The target was a DUF4358 domain-containing protein from Bacillota.

Target sequence: MRQMKKPLAALLASALLLTGCTGGTSSEGSSTASGEESSTVSQAPLTDEDILAEVEPYLEDTVWQDPSAYASMDEFLSANLGLDSTQVAAVTIYMGAPNQNTSFFLMLTPTEEADPEVIREKLENKAEGMVNTAEMGYTQGYAGYKIIENVGRYFLVMQADATDFQELVQLLEGLED

Starting binder sequence: MKKFRVNEEDGEFWLNYRLLKKGKVLEGRMFVVVEDGEVYYRDASGLSESNAEYILEAPFFLKWLSQ

All structures and binding effects here were computed, and only experiments could confirm them.

The first mutant combined E9P, F13M, R18Q and L19Q. Binder R18 had formed a salt bridge with target E56 and hydrogen-bonded to target Y94 and W64, while E9, F13 and L19 touched target R2, A69 and D61, respectively. The predicted binding outlook was strongly negative. No reliable pose emerged, so blame was hard to assign, though glutamine could not have supplied arginine's charge.

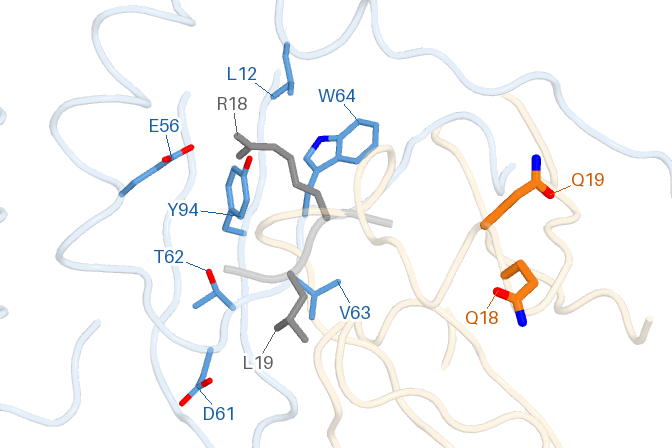
R18Q and L19Q overlaid on the earlier pose near target E56, D61, W64 and Y94, with old side chains gray, new ones orange and target residues blue. In every panel, a dashed line is a polar contact in that particular model; the text follows the consensus of the predictions, so the two can differ.

Next came G11E, E12R, N16I and L62D. Binder N16 had hydrogen-bonded to target D66, and L62 lay against target Q65, N80, I93 and M95; the other two contributed little contact. Carrying these mutations, the binder was predicted to bind far worse than the incumbent. Its placement was uncertain, but a carboxylate plausibly suited the partly hydrophobic leucine site poorly.

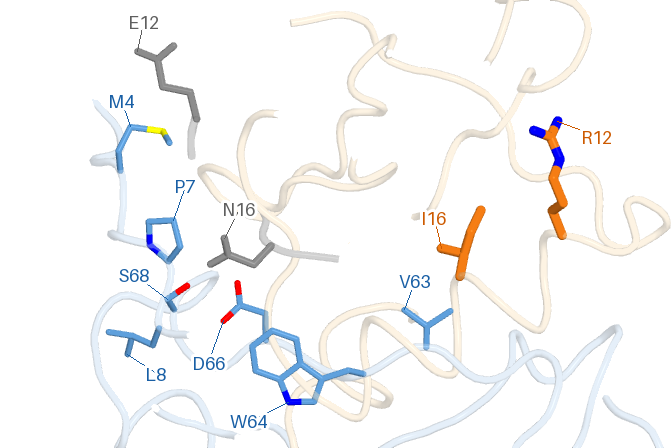
N16I and E12R overlaid on the earlier pose near target M4, D66 and S68.

E12D, K22S, L62K and K63A replaced the same leucine and three residues that only grazed the target. In this variant, the modelled association was far weaker than in the incumbent. Again no pose could be trusted, and charge at binder position 62 was a suspect.

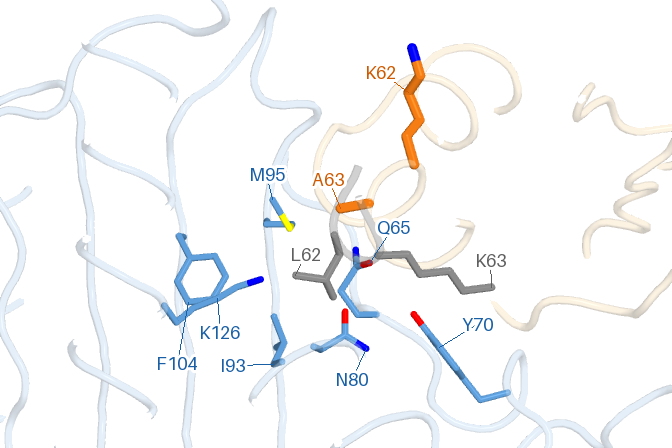
L62K and K63A overlaid on the earlier pose near target Q65, N80, I93 and M95.

L15K, R18L and Y54K altered the arginine, a leucine touching target D66, and a tyrosine that covered target V63 and hydrogen-bonded to the backbone of target D61 and A97. With these, the binder was expected to bind much less tightly. The model found no convincing arrangement, perhaps because two well-connected side chains went at once.

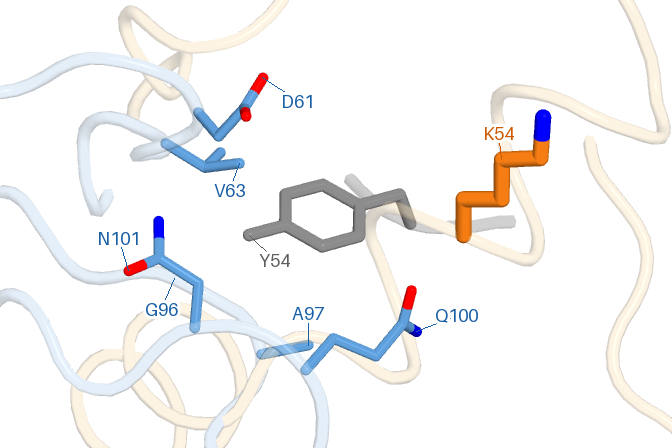
Y54K overlaid on the earlier pose near target D61, V63 and A97.

E57K, A58S and P59F fell in the binder's helix, where A58 had rested on target V63 and its neighbors made only glancing contacts. The binder bearing them was predicted to engage the target far more tightly, and it became the incumbent. In a shifted pose, S58 hydrogen-bonded to target Q65 and the backbone of target M95 and G96, while F59 reached target A69. The small hydroxyl and added aromatic surface probably helped, although neither was tested alone.

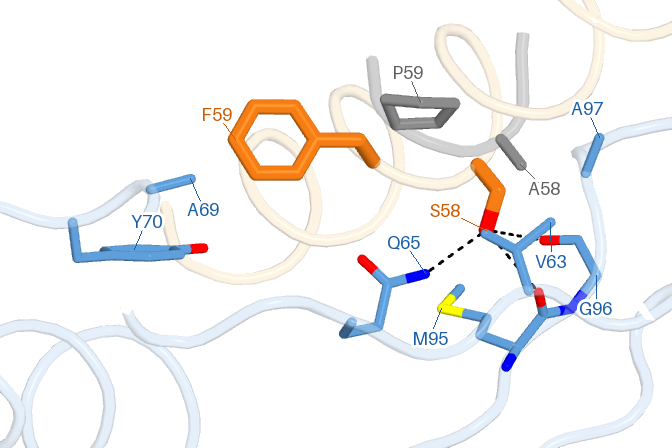
A58S and P59F with target V63, Q65, A69, M95 and G96.

Y54F, I55V and L65Q followed. Besides the tyrosine, these replaced an isoleucine on target V63 and a leucine against target M95, M130 and T133. The computed outlook was negative. Binder F54 and V55 kept their packing, but the tyrosine's hydrogen bonds vanished and Q65 made no lasting contact. Either loss could have accounted for the decline.

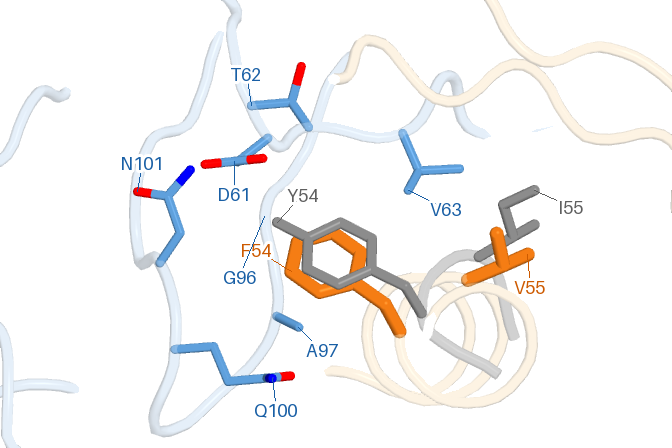
Y54F and I55V with target D61, V63 and A97.

R18L, R29M and L62N changed the salt-bridging arginine, an arginine without steady target contact, and the leucine on target Q65, N80 and M95. Carrying them, the binder was predicted to bind far worse. Binder L18 retained the backbone pairing with target W64 but lost target E56 and Y94. New hydrogen bonds from binder N62 to target Q65, N80 and K126 apparently did not compensate.

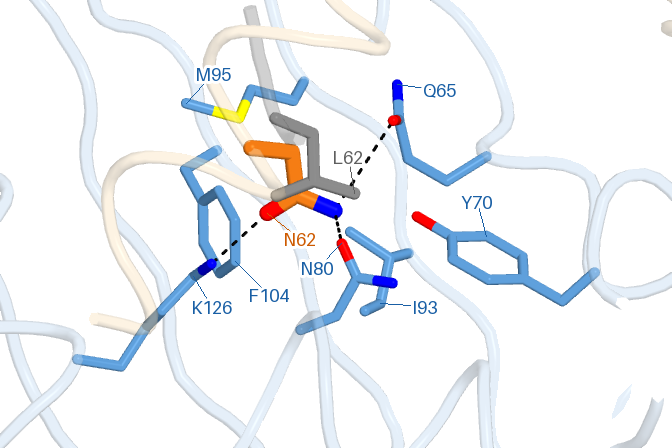
L62N with target Q65, N80, M95 and K126.

The next mutant carried L20I, K57E, F59Y and L62F. Binder L20 had sat against target E56, L59 and Y94, K57 skimmed target A97 and P98, F59 touched target A69, and L62 target M95. The modelled association was about as strong as in the incumbent, which was retained. Binder I20 and Y59 preserved their contacts, E57 hydrogen-bonded to target Q100, and F62 added target F76 and I93. These gains may have offset the loss of binder R18's salt bridge.

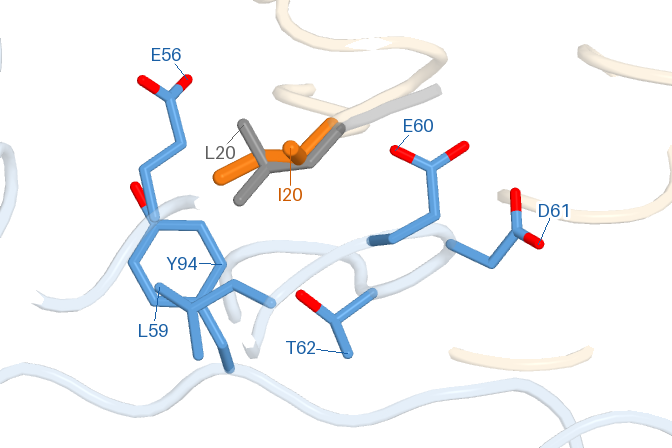
L20I with target E56, L59 and Y94.

L20Y, Y41R, A44M and K63S changed that same strand leucine, two residues lacking steady target contacts, and a lysine brushing target Y70. With them, the binder was expected to bind less tightly. Binder Y20 kept the leucine's contacts and added target E60, but R18's salt bridge disappeared. The larger ring may have disturbed it, though the contacts gave no firm explanation.

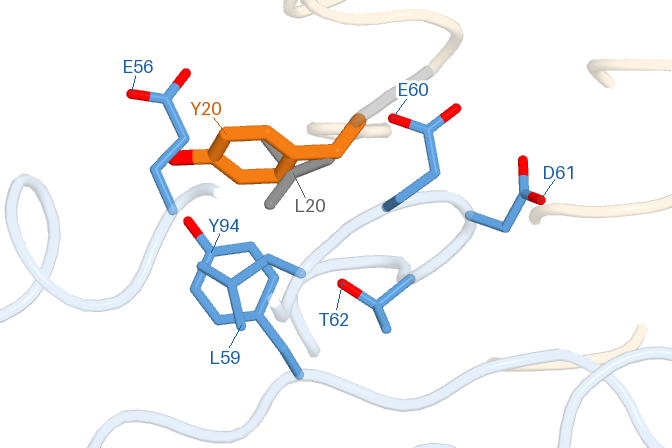
L20Y with target E56, L59, E60 and Y94.

M1Q, F13M, R18N and L62I replaced the free N-terminal residue and side chains contacting target A69, E56 and M95, respectively. The binder bearing them was predicted to engage far less tightly. Binder M13 still touched target A69, but N18 no longer reached target E56 or Y94, and I62 scarcely met the target. Both lost sets of contacts probably mattered.

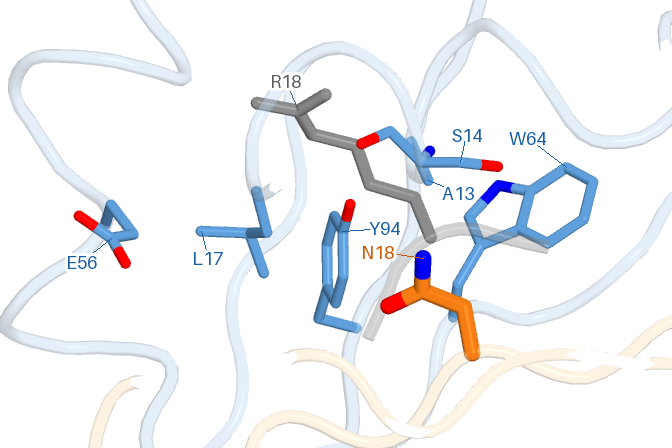
R18N with target E56, W64 and Y94.

R18S, F59Y and S66D involved the arginine, the phenylalanine on target A69, and a serine hydrogen-bonded to target A79 and N80. The predicted outlook was strongly negative. Binder Y59 held its contact and D66 gained a salt bridge to target K126, yet S18 lost target E56 and Y94. Backbone pairing at binder position 18 again seemed insufficient without the long, charged side chain.

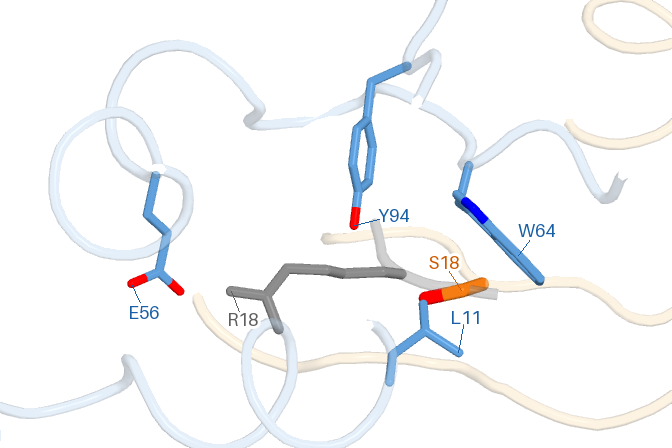
R18S with target E56, W64 and Y94.

Then came N16D, L20R, R42K and F59Y. Binder N16 had hydrogen-bonded to target D66 and S68, L20 and F59 packed as before, and R42 had no steady contact. Carrying these mutations, the binder was predicted to bind worse. Binder D16 placed like charge beside target D66, and R20 hydrogen-bonded to target Y94 while R18 lost both that partner and its salt bridge. Repulsion and competition between the arginines were plausible causes.

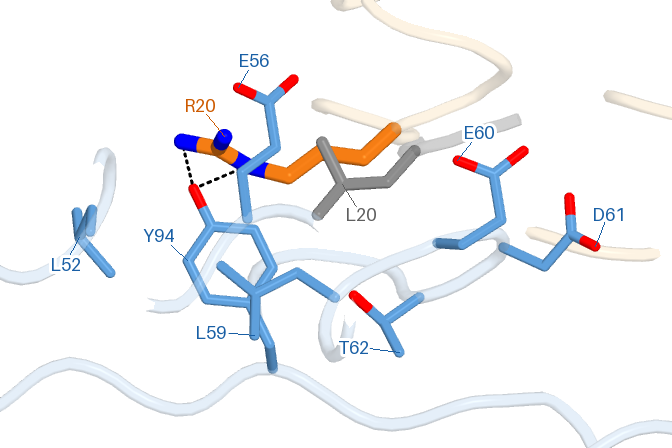
L20R with target E56, L59 and Y94.

R42K, S58A, L62F and K63F replaced the hydrogen-bonding helix serine, the leucine on target M95, and two basic residues with little or no contact. The modelled association was far weaker than in the incumbent. Binder A58 packed against target V63 and A97 without the serine's hydrogen bonds, and F62 lay on target M95 and K126. Since L62F had appeared in a neutral mutant, the missing hydroxyl was the likelier cause.

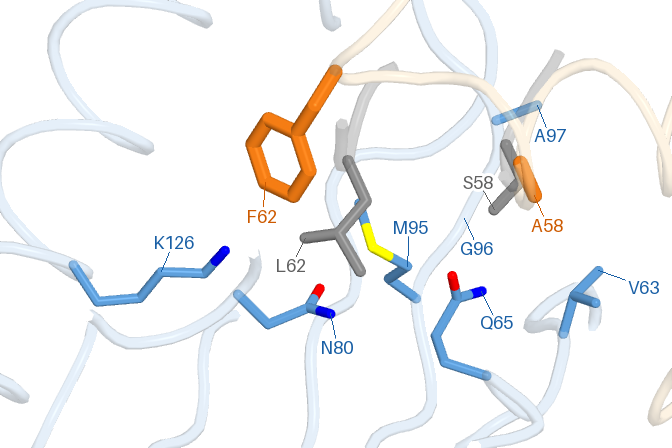
S58A and L62F with target V63, Q65, M95, G96 and K126.

F13M, L19F, A44T and S45Q changed residues touching target A69 and D61, plus two loop residues without steady contacts. With these, the binder was expected to bind about as tightly, and the incumbent stayed. Binder F19 extended onto target V63, but N16 lost several contacts with target D66 and S68, possibly cancelling the gain.

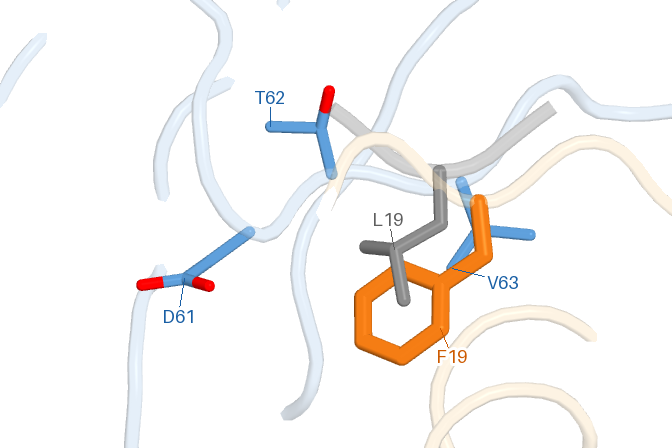
L19F with target D61, T62 and V63.

L19Y, L20I, V39A and L62F replaced leucines on target D61, Y94 and M95, respectively, and a valine with no steady contact. The binder bearing them was predicted to engage more tightly, and it became the incumbent. Binder Y19 spanned target D61 and V63, I20 preserved the leucine's contacts, and F62 moved onto target G129 and M130 as the pose shifted. Added aromatic packing with R18's salt bridge intact may have explained the gain, but no mutation was isolated.

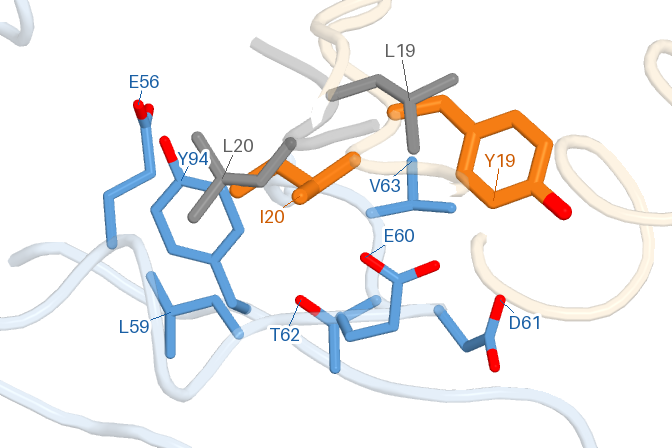
L20I and L19Y with target E56, L59, D61, V63 and Y94.

That mutant was the best overall, predicted to bind far better than the start through a confidently modelled interface. It carried L19Y, L20I, V39A, E57K, A58S, P59F and L62F.

Final binder sequence: MKKFRVNEEDGEFWLNYRYIKKGKVLEGRMFVVVEDGEAYYRDASGLSESNAEYILKSFFFFKWLSQ

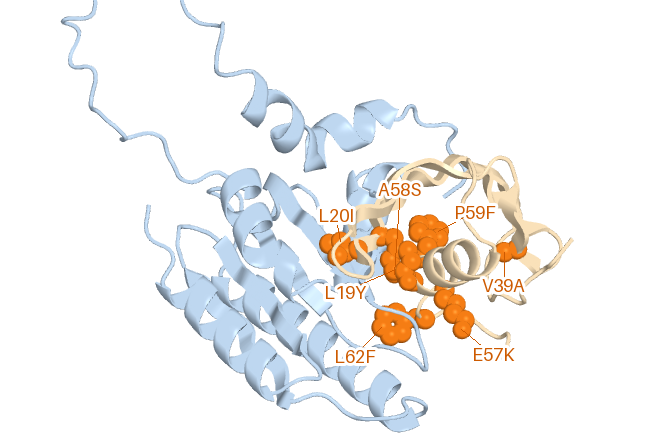
The final complex, with the target pale blue, the binder pale orange and side chains differing from the start as orange spheres.

The predictions favored a binder strand paired with the backbone of target residues 61–64. Along it, they favored asparagine at binder position 16 beside target D66, arginine at 18 for target E56 and Y94, an aromatic at 19 over target V63, and leucine or isoleucine at 20. In the binder's helix they favored hydrogen-bonding Y54, a small hydroxyl at 58 and an aromatic at 59, followed by leucine or phenylalanine at 62 and a hydrophobic residue at 65. Although mutations always came in groups, the predictions argued against replacing binder R18, removing the hydroxyls at 54 or 58, placing an acid at 16 or tyrosine or arginine at 20, and putting polar side chains or isoleucine at 62.